The target was a bacterial MerR family transcriptional regulator.

Target sequence: MKTIDLQAFLLDSRIERVVLERWIARRWVLSIDDDGQPVLTDADAARACFIRDLTRDFGVNDEGIDLVLHLVDQLHGLRRMLADVRVQLDTVSPGQRDSTG

Starting antibody Fv, numbered sequentially along each chain: VH: EVQLQESGPSLVKPSQTLSLTCSVTGDLVSSRPWSWIRKFPGNKLEYMGYISSKGYTGYHPSLKSRISITRDTSKNQYYLQLNSVTTEDTATYYCARNGLDYWGQGTSVTVSS VL: DIVLTQSPATLSVTPGDSVSLSCRASQSVNKYLHWYQQKSHESPRLLIKYASTLHSGIPSRFSGSGSGTDFTLSINSVETEDFGMYFCQQDYGELFTFGGGTKLEIK

All structures and binding effects here were predicted by computation, and none was measured in an experiment.

## Variant 1: VH position 52

With VH Ser52 mutated to Asp, the binder's hold on the target was predicted to loosen. In CDR-H2, the serine had rested against target Leu11 and Asp12 and hydrogen-bonded to Asp12. The variant could not be placed reliably, plausibly because it brought one carboxylate up against another.

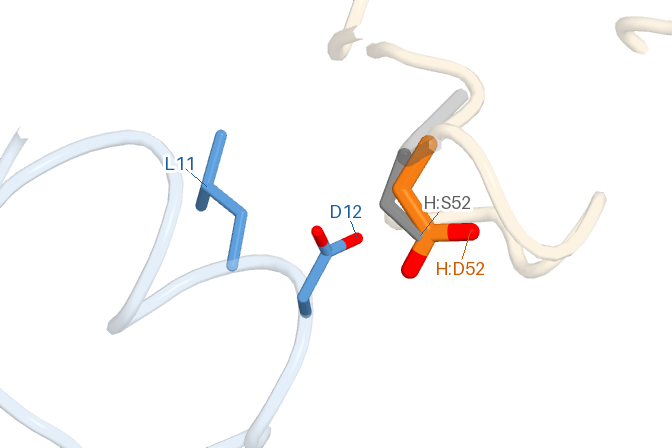
VH Ser52 to Asp, laid onto the parent's pose near target Leu11 and Asp12, with the old side chain gray, the new one orange and target residues blue. Throughout, dashed lines are the polar contacts of just the one model drawn; the text counts only contacts that most of the models share.

## Variant 2: VL position 32

With VL Tyr32 changed to Trp, the binder was expected to bind about as tightly. This CDR-L1 tyrosine had hydrogen-bonded to target Arg17 and lain against Arg17 and Gln37. Tryptophan lost the hydrogen bond and touched Leu6 and Arg17, so its larger ring may have compensated. The parent stayed unchanged.

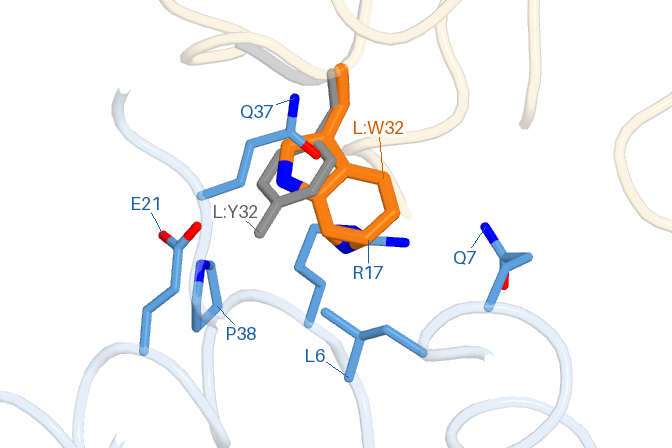
VL Tyr32 to Trp, with target Leu6, Arg17 and Gln37.

## Variant 3: VH position 53

Mutating VH Ser53 to Arg gave stronger predicted binding. Serine had hydrogen-bonded to target Asp12. Arginine kept the backbone hydrogen bond, formed a salt bridge with Asp12 and lay across Ala8 and Asp12. The added packing and complementary charge apparently outweighed the loss of VH Asn98's contacts with target Asp5 and Ala8. This variant became the parent.

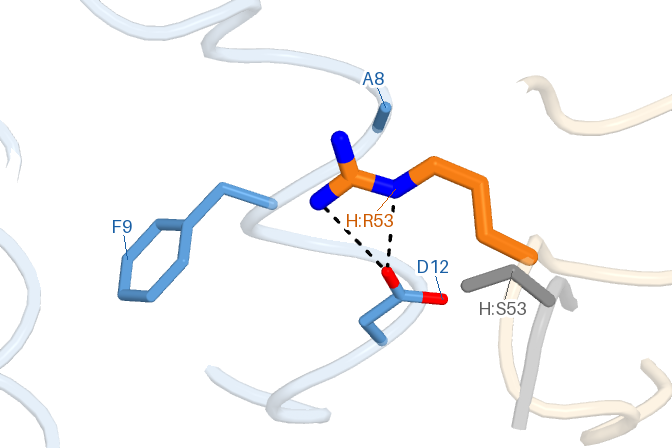
VH Ser53 to Arg, with target Ala8, Phe9 and Asp12.

## Variant 4: VH position 56 and VL position 30

Introduced together, VH Tyr56 to Lys and VL Asn30 to Leu greatly impaired predicted binding, leaving no dependable model of the complex. Tyr56 had covered target Asp12 and Arg14, and Asn30 had hydrogen-bonded to target Glu21. Lysine might have been repelled by Arg14, and leucine's side chain cannot hydrogen-bond, but the effects could not be separated.

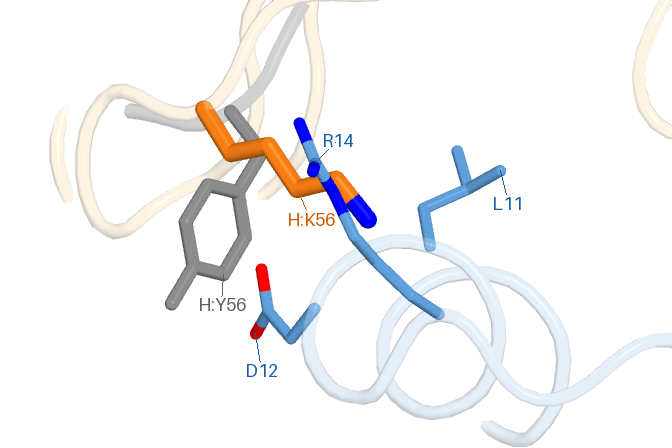
VH Tyr56 to Lys, laid onto the parent's pose near target Leu11, Asp12 and Arg14.

## Variant 5: VL position 92

Once VL Tyr92 was replaced by Phe, the modelled hold loosened. The CDR-L3 tyrosine had contacted target Arg17, Val18 and Glu21, with a hydrogen bond to Glu21 and a backbone one to Arg17. Phenylalanine retained only the packing against Val18 and Glu21.

Nearby, VL Tyr32 switched its hydrogen bond from Arg17 to Glu21, VL Asn30 let go of Glu21, and VL Asp91 gained a salt bridge with Arg17. The missing hydroxyl seemed to have helped organize this polar patch.

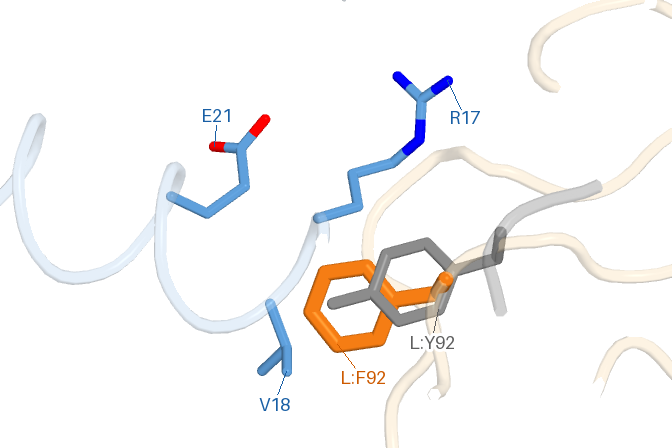
VL Tyr92 to Phe, with target Arg17, Val18 and Glu21.

## Variant 6: VH position 52

With VH Ser52 changed to Asn, the binder was expected to bind less tightly. Asparagine hydrogen-bonded to the backbone of target Leu11 and Asp12, but gave up serine's packing against Leu11. VH Arg53 lost its packing against Ala8 and Asp12, and VH Lys54 lost its backbone bond to Asp12. Despite new contacts elsewhere, the larger side chain appeared to unsettle the loop's fit.

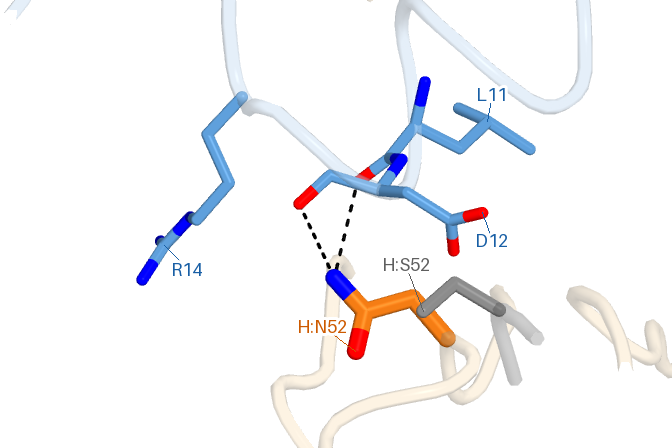
VH Ser52 to Asn, with target Leu11, Asp12 and Arg14.

## Variant 7: VH position 52

Mutating VH Ser52 to Ala gave much weaker predicted binding and an uncertain pose. Alanine is essentially serine without its hydroxyl, so small size was not enough. The hydrogen bond to target Asp12 was probably important.

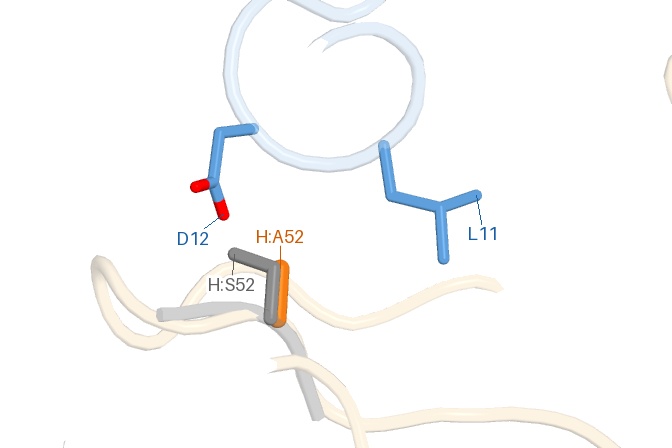
VH Ser52 to Ala, with target Leu11 and Asp12.

## Variant 8: VH position 53

Introducing VH Arg53 to Pro had little effect on predicted binding. Proline lost the salt bridge and backbone hydrogen bond to target Asp12 but still rested against Ala8 and Asp12, while VL Tyr50 gained a hydrogen bond to target Gln37. Packing shared by arginine and proline may therefore have mattered more than charge. The parent kept Arg53.

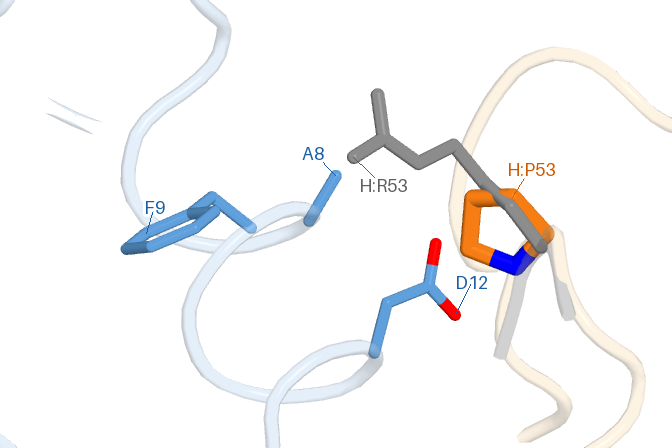
VH Arg53 to Pro, with target Ala8, Phe9 and Asp12.

## Variant 9: VH position 50

With Phe in place of VH Tyr50, the predicted hold loosened sharply. Both rings sat against target Leu11. Farther away, VL Tyr32 moved its hydrogen bond from target Arg17 to Glu21, and VH Asn98 came against target Gln7. The contacts did not explain why removing the hydroxyl cost so much.

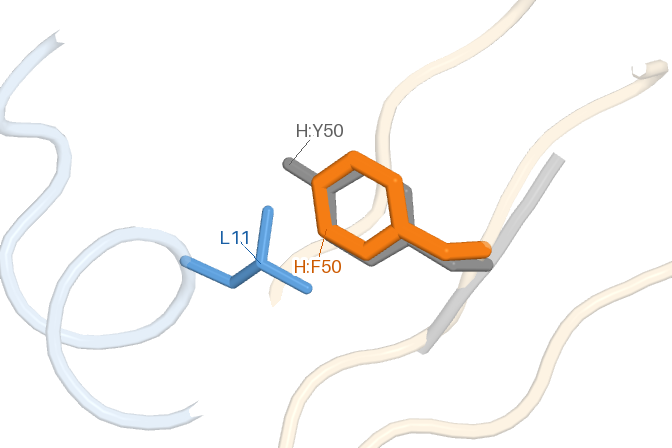
VH Tyr50 to Phe, with target Leu11.

## Variant 10: VH position 50

With VH Tyr50 changed to Val, the binder was expected to bind far less tightly. Valine still reached target Leu11, but the shifts seen with phenylalanine recurred, and VL Tyr92 also lost its hydrogen bond to target Glu21. Hydrophobic contact alone seemed insufficient, and the full tyrosine may have helped set the binder's orientation.

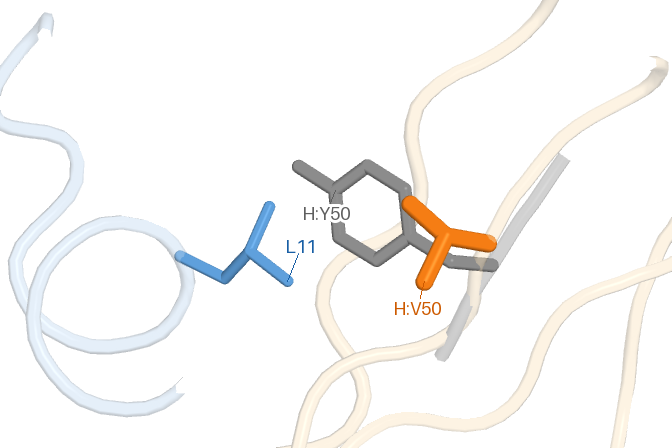
VH Tyr50 to Val, with target Leu11.

## Variant 11: VH position 56

Mutating VH Tyr56 to Gln made predicted binding much weaker, with no trustworthy pose. A flexible amide presumably could not replace the flat ring lying over target Asp12 and Arg14. Since glutamine is neutral, losing the ring could also have accounted for variant 4 without any charge repulsion.

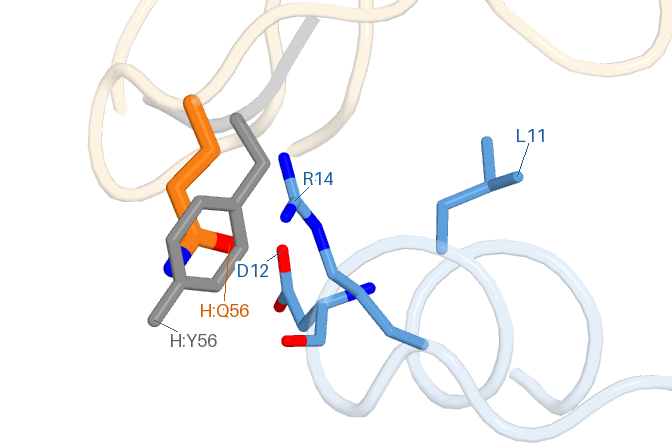
VH Tyr56 to Gln, laid onto the parent's pose near target Leu11, Asp12 and Arg14.

## Variant 12: VL position 91

Introducing VL Asp91 to Ser improved predicted binding. The aspartate's salt bridge to target Arg17, seen in the starting design, was absent in the parent, leaving a backbone hydrogen bond that serine preserved. VL Asn30 lost its bond to target Glu21. No new contact explained the gain, though removing an unpaired charge may have lowered the cost of shedding water. This variant became the parent.

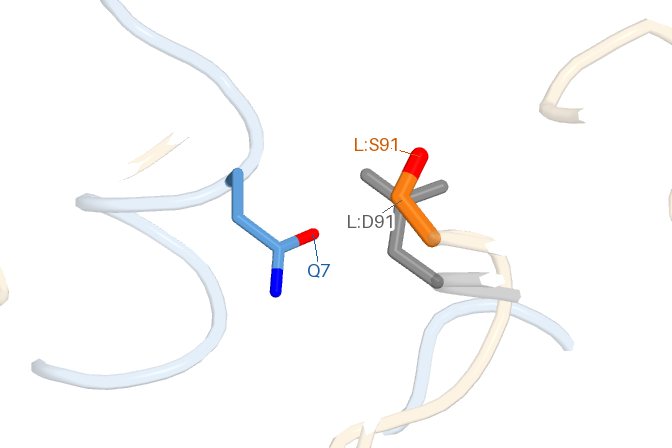
VL Asp91 to Ser, with target Gln7.

## Variant 13: VH position 53 and VL position 91

With both VH Arg53 to Tyr and VL Ser91 to Asn present, the modelled hold loosened greatly. Tyr53 kept its packing and backbone bond with target Asp12, but lacked the salt bridge and the Ala8 contact. Asn91 kept the backbone bond to target Arg17 and also touched Gln7. Lost Ala8 packing or crowding at position 91 could have contributed, but neither mutation was tested alone.

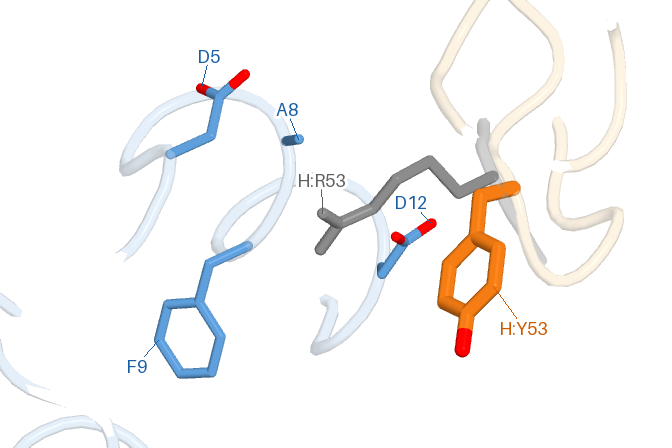
VH Arg53 to Tyr, with target Asp5, Ala8, Phe9 and Asp12.

## Variant 14: VH position 52

With VH Ser52 changed to Tyr, the binder was expected to bind far less tightly, and its placement was unresolved. Tyrosine has a hydroxyl, but at the end of a bulky ring that probably could not fit where serine met target Leu11 and Asp12.

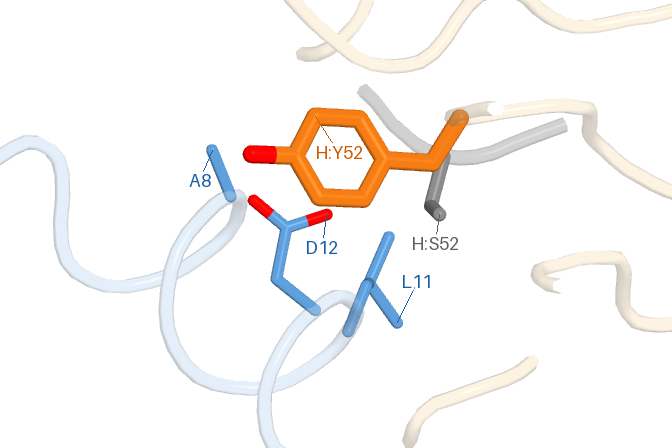
VH Ser52 to Tyr, laid onto the parent's pose near target Ala8, Leu11 and Asp12.

## Variant 15: VL position 32

Mutating VL Tyr32 to Glu gave weaker predicted binding. Glutamate stayed against target Arg17 and replaced the hydrogen bond with a salt bridge, while VL Asn30 regained its bond to target Glu21. However, VL Ser91 and Tyr92 lost their backbone bonds to Arg17. Given that tryptophan was tolerated, an aromatic face may have positioned the arginine better than an opposite charge did.

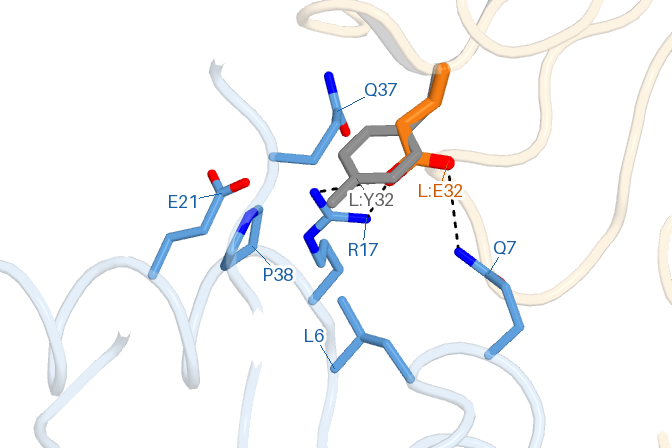
VL Tyr32 to Glu, with target Arg17, Glu21 and Gln37.

## Variant 16: VL positions 50 and 93

Introduced together, VL Tyr50 to Ser and VL Gly93 to Thr improved predicted binding. In CDR-L2, Tyr50 had leaned on target Gln37, which serine only grazed. In CDR-L3, Gly93 had just brushed target Gln7, and threonine made no consistent contact with the target. The contacts did not explain the gain, and neither mutation could be credited alone. Both were carried into the new parent.

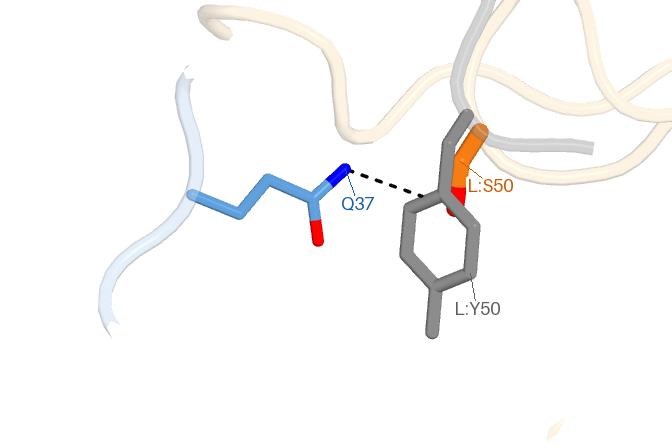
VL Tyr50 to Ser, with target Gln37.

## Variant 17: VL position 96

With Tyr in place of VL Phe96, the predicted hold stayed about the same. Packing against target Gln7 gave way to a hydrogen bond with it, apparently an even trade. The parent kept Phe96.

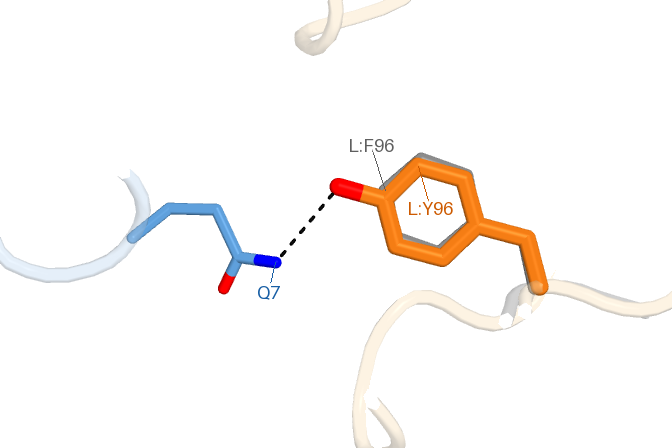
VL Phe96 to Tyr, with target Gln7.

## The final design and what the predictions favored

The best design was variant 16, carrying VH Ser53 to Arg, VL Tyr50 to Ser, VL Asp91 to Ser and VL Gly93 to Thr. It was predicted to bind far better than the starting design, with a confidently modelled interface.

Final sequence: VH: EVQLQESGPSLVKPSQTLSLTCSVTGDLVSSRPWSWIRKFPGNKLEYMGYISRKGYTGYHPSLKSRISITRDTSKNQYYLQLNSVTTEDTATYYCARNGLDYWGQGTSVTVSS VL: DIVLTQSPATLSVTPGDSVSLSCRASQSVNKYLHWYQQKSHESPRLLIKSASTLHSGIPSRFSGSGSGTDFTLSINSVETEDFGMYFCQQSYTELFTFGGGTKLEIK

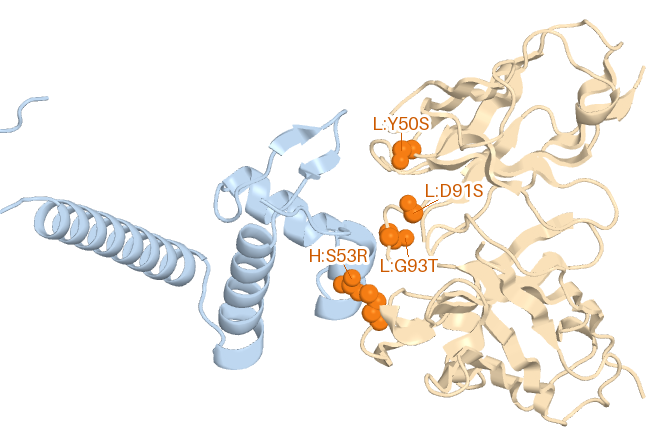
The whole final complex, with the target pale blue, the binder pale orange and side chains that differ from the start as orange spheres.

Around target Ala8, Leu11, Asp12 and Arg14, the predictions favored a closely fitted VH surface. Position 52 needed serine's small size and hydroxyl, and positions 50 and 56 did best with tyrosine. Position 53 favored a residue that reached both Ala8 and Asp12, either arginine or proline. VH Pro33 and Lys54 also contacted this patch but were never varied.

Around target Arg17, Val18 and Glu21, the predictions favored an aromatic residue at VL 32, tyrosine at VL 92 and serine over aspartate at VL 91. VL 96 accepted either phenylalanine or tyrosine beside target Gln7, and the large ring at VL 50 was dispensable, at least alongside VL Thr93.

The changes to avoid, by these predictions, were replacing VH Ser52, removing the ring at VH 56, stripping the hydroxyl from VH Tyr50 or VL Tyr92, and trading the ring at VL 32 for a salt bridge to target Arg17.